The target was a DUF1934 domain-containing protein from Brevibacillus, possibly a single domain of it: MQDVLLDLHSKQRSGGQLEEVTQRYHSKAVAKPSGWFFSYHESIGDVGEVRTVLKISDAEVTILRQGSLEMKQRFQSGVSTESIYHSPFGRFRMKVHTRRMQVTKEGNRPTAVDISYQLWLNDAYVGEVDLAFQLDWR

The starting binder was a nanobody (VHH): QVQLVESGGGLVQPRGSLRLSCAASGFFGRYLFSSWYRQAPGKEREMVSTIAVANNEANYSDSVKGRFTISRDNAKNTVYLHMNSLKPEDTAVYYCNAFGLYADPWGQGTQVTVSS

This is the structural model for those sequences.
Amino acid sequence: MQDVLLDLHSKQRSGGQLEEVTQRYHSKAVAKPSGWFFSYHESIGDVGEVRTVLKISDAEVTILRQGSLEMKQRFQSGVSTESIYHSPFGRFRMKVHTRRMQVTKEGNRPTAVDISYQLWLNDAYVGEVDLAFQLDWR
Amino acid sequence: QVQLVESGGGLVQPRGSLRLSCAASGFFGRYLFSSWYRQAPGKEREMVSTIAVANNEANYSDSVKGRFTISRDNAKNTVYLHMNSLKPEDTAVYYCNAFGLYADPWGQGTQVTVSS
Repeated sequence: MQDVLLDLHSKQRSGGQLEEVTQRYHSKAVAKPSGWFFSYHESIGDVGEVRTVLKISDAEVTILRQGSLEMKQRFQSGVSTESIYHSPFGRFRMKVHTRRMQVTKEGNRPTAVDISYQLWLNDAYVGEVDLAFQLDWR
Repeated sequence: QVQLVESGGGLVQPRGSLRLSCAASGFFGRYLFSSWYRQAPGKEREMVSTIAVANNEANYSDSVKGRFTISRDNAKNTVYLHMNSLKPEDTAVYYCNAFGLYADPWGQGTQVTVSS
């Protein structure tokens, strides 16, 4: 496994409002035939530790959360996906329509992922989300 | 992330009522839940009530069921906690929180004191 610094920039547009969040994680990277896997830990409020995996292939990106929160969110350009988000406070249905997903590489190693998607929660439209991952290989 | 400001706390007699407000600087709709927590002196912070942002489904701790009601006003970006039948045991600092996929902002808290 290799140590990779993972920077996440998130922009959400909802109801005429824009919100941005920046987070940095220390990840472990592993290459497999199906793509690259980046594992890191998230602390999300008071619900505790969450183990997170970012899976990157040329056609698909997946975010998996396990632990105090459980979620699987798949991104594929032009595709709508559904999943259940489980938390200590309950569960609800997530729907994601991926408008654009782009993976940037240097050689065989991803260095950036840019995703633009629309989000629904329990069939209610939330808004537009832009995710930008930067991967700093050290 | 959204900035949260609580208000409406104060001194109240037993069996009295208060309404707490949590005003947000931005849109609550990006979050999964909005919640009220409280912390009494010398005790751990505890969950009081949650409301799911998408469908307004509410949950309550056993200690407040039937006495407290959580609600939201989307137009005002505000979450409320209506507290009835207050007891001295409800004395605490009450905190508003929003919980989402990537962020978990907290307010600064508002003091509720129920006199004995």

The site lay mainly on the target's strands, with loops contributing G45, D46, L69, P88 and F89. It mixed hydrophobic residues, such as Y85, F92, L121 and V129, with polar ones, such as Q12, S14 and E19. Residues were numbered sequentially along each chain, not by an antibody scheme, and every mutation was in the nanobody. All structures and outcomes were computational predictions, and no binding was measured.

The starting design served as the current lead, although it could not be placed on the target with confidence. The first mutant, F27I/G29Y/Y31D, altered CDR1 positions with no reliably known contacts. It was inferior by the score. Its placement was also uncertain, leaving no structural explanation.

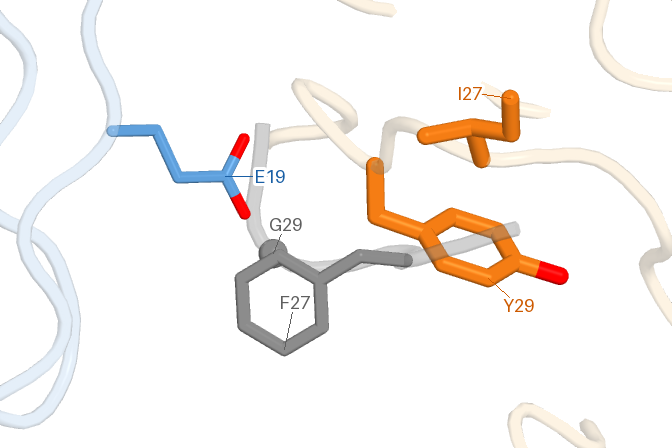
F27I and G29Y near target E19, with the old binder laid onto the new pose, old side chains in gray, new ones in orange and target residues in blue. In every panel, a dashed line is a polar contact in that particular model; the text follows the consensus of the predictions, so the two can differ.

F99A removed a CDR3 ring whose partners were likewise unknown. Computed binding went down, and again no dependable pose emerged to show why.

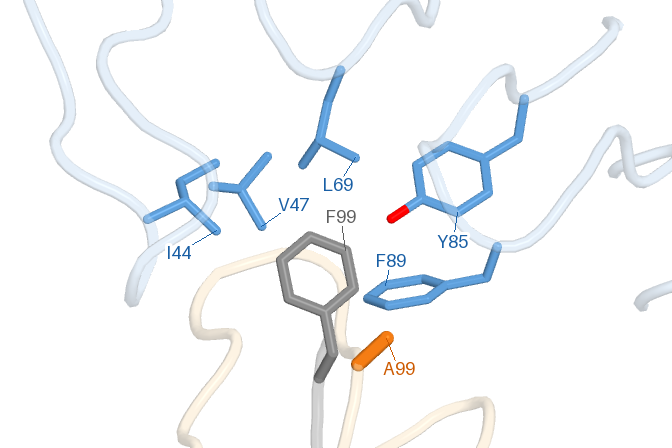
F99A with target I44, V47, L69, Y85 and F89.

R30F/F99H changed one residue in CDR1 and one in CDR3, neither with established contacts. The pair was predicted to be advantageous and became the current lead. The binder now had a credible pose, with F30 against target Q12, V126, G127 and V129. Its H99 lay against target I44 and L69 and hydrogen-bonded to Y85. A ring on a largely nonpolar patch and an imidazole beside a hydroxyl were both plausible gains, but their contributions could not be separated.

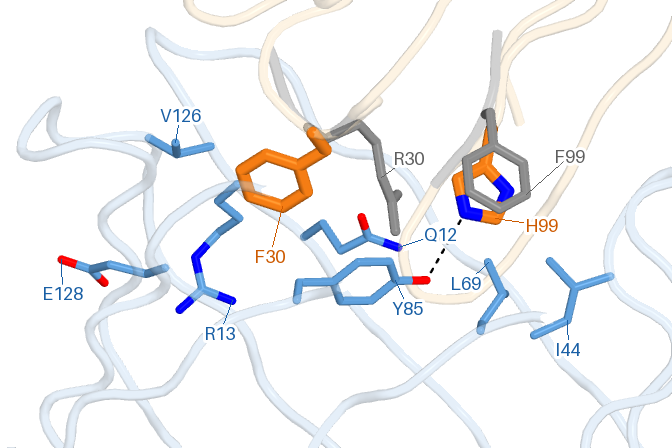
R30F and F99H with target Q12, I44, L69, Y85 and V126.

Y102S shortened a CDR3 tyrosine that touched target S10 and L131 and hydrogen-bonded to Q73 and Y117. Computed binding fell sharply. The pose became uncertain, probably because serine kept a hydroxyl but lacked the ring's reach and bulk.

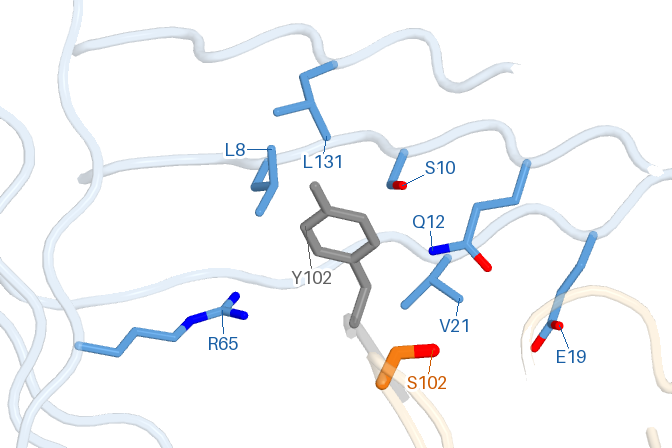
Y102S with target S10, Q12 and L131.

F33L/Y102D replaced the same tyrosine along with a CDR1 phenylalanine that rested on target F89, G90 and F92. This mutant was far inferior by the score and had no reliable placement. A carboxylate beside target L131 was a likely liability, although the loss of either ring could have been responsible.

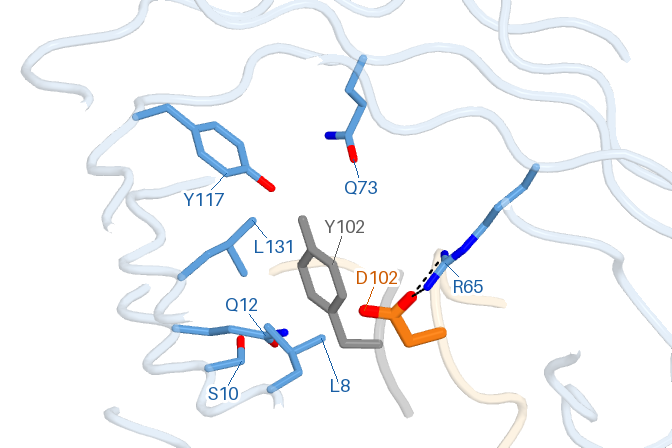
Y102D with target S10, Q73, Y117 and L131.

F33I tested that phenylalanine alone, at its contact with target F89, G90 and F92. It was predicted to destabilize the complex, and the pose again became doubtful. Hydrophobicity alone seemed insufficient, perhaps because a branched side chain could not meet the target's rings as a flat one did.

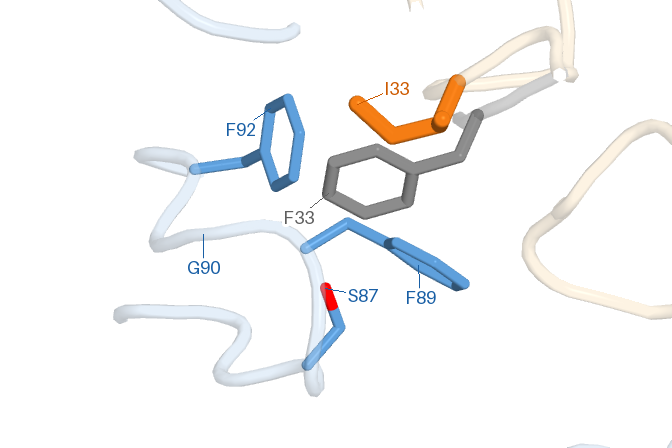
F33I with target F89, G90 and F92.

G29K added a side chain where the CDR1 glycine only grazed target V126. Computed binding went up, and this mutant became the current lead. The lysine lay along target V126 and hydrogen-bonded to S14, suggesting a use for both its hydrocarbon stem and its polar tip.

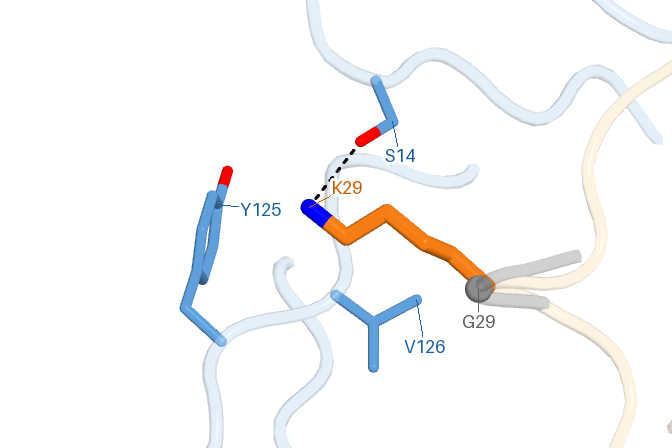
G29K with target S14, Y125 and V126.

F33Y/A52I/Y102F involved all three CDRs. Binder F33 had lain on target F89, G90 and F92, A52 had just reached F92, and Y102 had touched S10 and L131 while bonding to Q73 and Y117. The combination was superior by the score and was carried forward. Y33 stayed on target F89 and F92 and added a hydrogen bond to D46, while I52 packed against F92. F102 gave up the tyrosine's hydrogen bonds but contacted target S10, Q12, V129 and L131. Nearby, binder L101 gained target L121 and lost a backbone bond to R65. Better packing may have outweighed the lost bonds, though no single mutation could be credited.

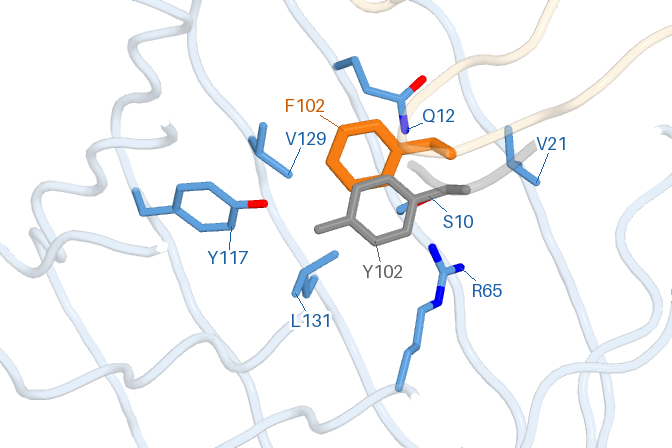
Y102F with target S10, Q12, Y117, V129 and L131.

F102L exchanged the ring that lay on target S10, Q12, V129 and L131 for an aliphatic group. It was predicted to be strongly damaging. Leucine only brushed the surface, and neighboring L101 lost target L121. Together with the serine result, this suggested that the position needed a broad aromatic face.

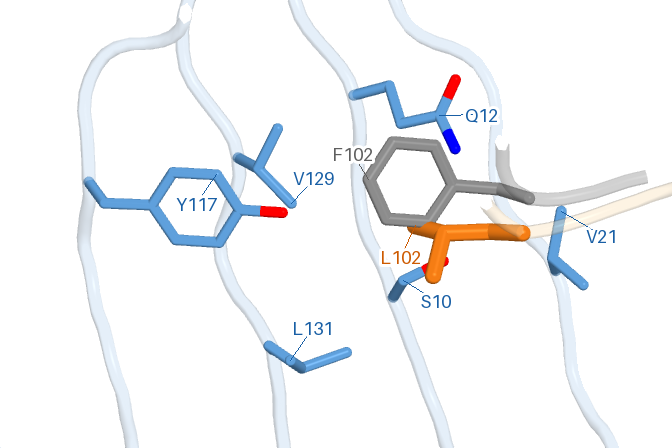
F102L with target S10, Q12, V129 and L131.

Y31R/L32E/N97R introduced charges into CDR1 and CDR3. Binder Y31 and N97 had made only marginal contact with target E19 and D46, respectively, whereas L32 sat among Y85, F92 and L121. Computed binding dropped steeply, and no trustworthy pose remained. Placing glutamate in a hydrophobic cluster was the likeliest cause, but the arginines were not tested separately.

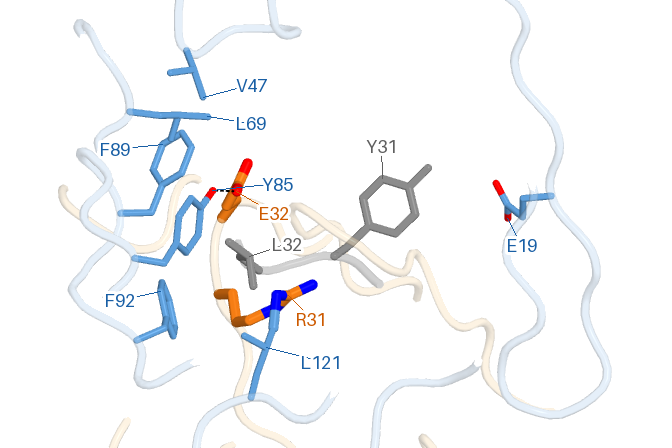
L32E and Y31R with target E19, Y85, F92 and L121.

H99A removed an imidazole that by then hydrogen-bonded to target D46 and Y85 and also touched L69. The mutation was predicted to destabilize the complex greatly. Alanine made no persistent contact, so the loss probably reflected both the missing bonds and the vacated space.

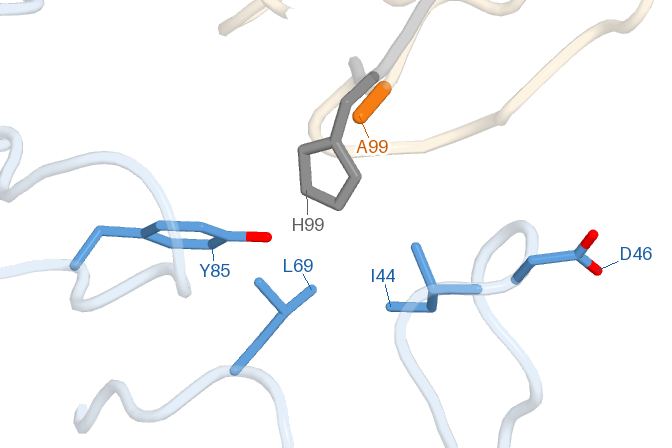
H99A with target I44, D46, L69 and Y85.

T50F/A103Y enlarged a CDR2 threonine lying on target F89 and a CDR3 alanine at the edge of target V21. The mutant was inferior by the score. The new rings packed on those same partners, but binder F30 lost target L119 and V126. The extra bulk may have shifted the binder, at a cost that new contacts around target E19 and S14 did not repay.

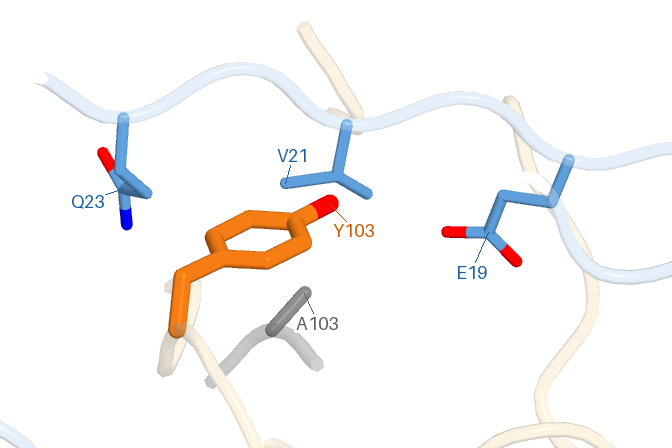
A103Y with target E19, V21 and Q23.

In F30Y/Y31I/H99T, the outgoing F30 had covered target Q12, R13, L119, V126, G127 and V129. Binder Y31 had skimmed target E19, and H99 had bonded to D46 and Y85. These mutations were predicted to be severely damaging, and the placement became unreliable. Given the alanine result, losing the histidine could have sufficed, so the effect of a hydroxyl at position 30 remained unknown.

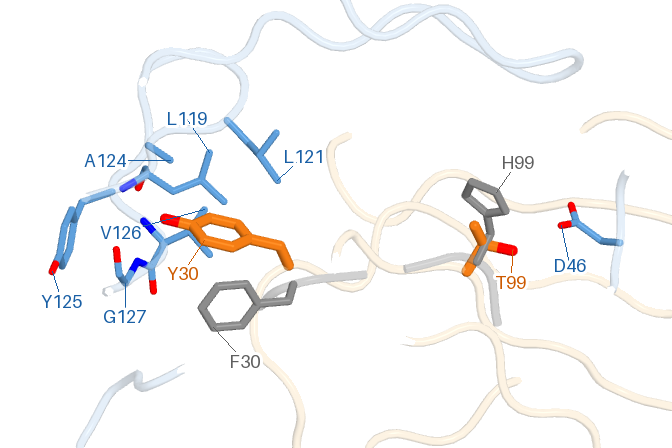
F30Y and H99T with target D46, L119, V126 and G127, the mutant laid onto the earlier design's pose.

L101S put a small polar residue in place of a CDR3 leucine nestled against target Y85, M94 and L121. Computed binding went down by a wide margin. Serine offered only a backbone hydrogen bond to target R65, while binder F102 lost target Q12 and V129, and F30 lost L119. The leucine apparently filled a hydrophobic hollow and helped seat both rings.

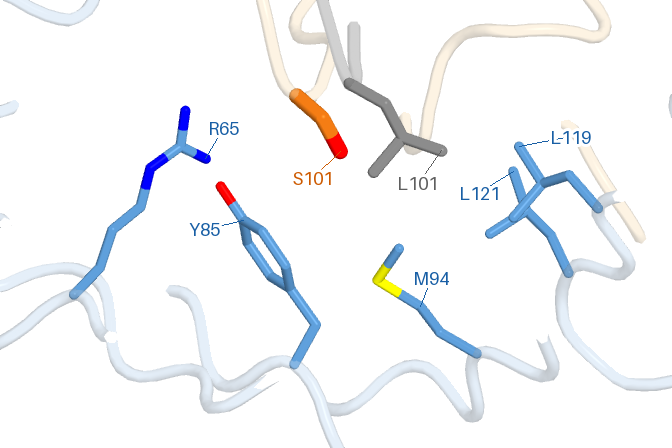
L101S with target R65, Y85, M94 and L121.

I52V/F102Y trimmed the isoleucine on target F92 and restored a hydroxyl to the ring on target S10, Q12, V129 and L131. The pair was predicted to destabilize the complex. Valine still reached target F92, and tyrosine recovered its bonds to Q73 and Y117 but left Q12 and V129. Binder F30 also lost target L119 and G127. The hydrogen bonds may have come at the expense of packing, although the smaller valine could have shared the blame.

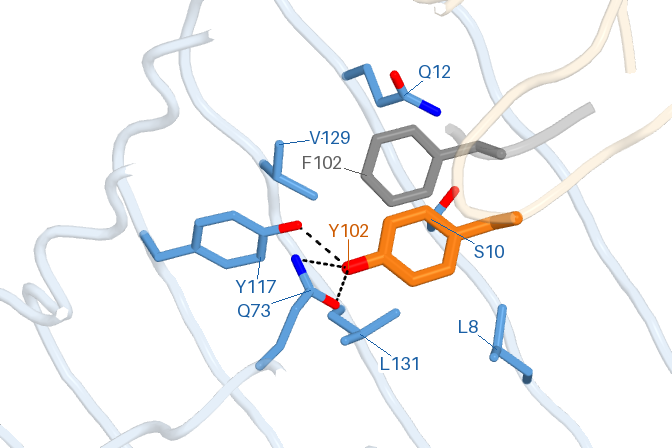
F102Y with target S10, Q12, Q73, Y117 and V129.

D104S neutralized a CDR3 aspartate that touched target I44 and bonded to the backbone of G45, close to the like charge of D46. The mutant was superior by the score and became the current lead. Serine kept the contact with target I44 and hydrogen-bonded to both the side chain and backbone of D46, while binder W106 gained a bond to the backbone of target G45. Replacing charge repulsion with a hydrogen bond was the likely benefit.

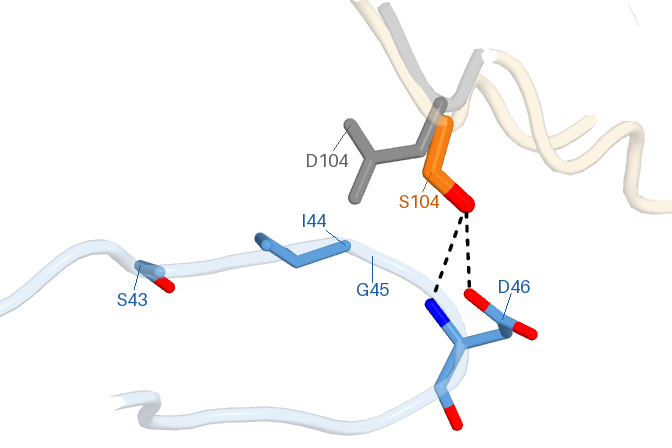
D104S with target I44, G45 and D46.

Y33P replaced the tyrosine that bonded to target D46 and lay on F89 and F92. Computed binding went down heavily, and the binder could no longer be placed confidently. Like leucine and isoleucine before it, proline lacked an aromatic face, and it may also have distorted CDR1.

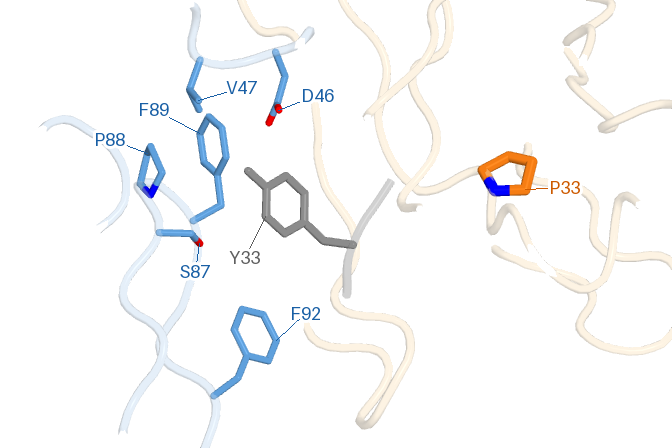
Y33P with target D46, F89 and F92, the mutant laid onto the earlier design's pose.

F28L/S34I/A54I altered CDR1 and CDR2 residues with no lasting target contact. The mutations were predicted to be tolerated, with essentially no change, and were not carried forward. Of the new residues, only I54 reached the target, at N122. Binder F27 gained contacts around target E19, but S104 lost its bonds to D46, so gains and losses may have canceled.

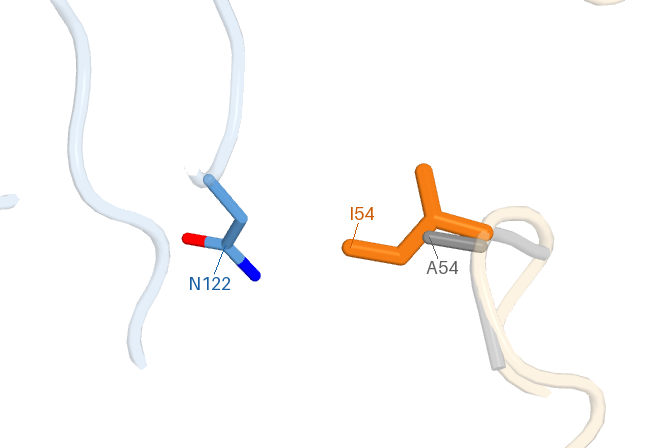
A54I with target N122.

The best design carried G29K/R30F/F33Y/A52I/F99H/Y102F/D104S, was far superior to the start by the score, and had a confidently predicted interface: QVQLVESGGGLVQPRGSLRLSCAASGFFKFYLYSSWYRQAPGKEREMVSTIIVANNEANYSDSVKGRFTISRDNAKNTVYLHMNSLKPEDTAVYYCNAHGLFASPWGQGTQVTVSS

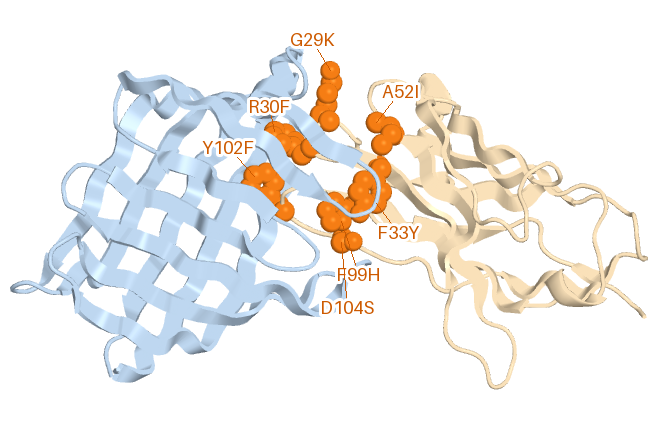
The final complex, with the target in pale blue, the binder in pale orange and side chains differing from the start as orange spheres.

The predictions favored a binder that covered the target's hydrophobic patches with well-fitted side chains from CDR1 and CDR3. Single mutations supported an aromatic ring at position 33, against target F89 and F92, leucine at 101, against Y85, M94 and L121, and a ring at 102, over S10, Q12 and V129. The preferences for tyrosine at 33 and phenylalanine at 102 rested only on combined mutants, as did those for F30 on the target's V126 to V129 stretch and for L32 and I52 against target F92.

Among polar residues, the predictions favored histidine at 99, bridging target D46 and Y85, a neutral hydrogen-bond donor at 104, also beside D46, and lysine at 29, near target S14. They disfavored an acid next to target D46, smaller residues at 99 and 101, nonaromatic ones at 33 and 102, and probably a charge at 32. Extra bulk or extra hydrogen bonds brought no predicted benefit when the existing hydrophobic contacts were lost in exchange.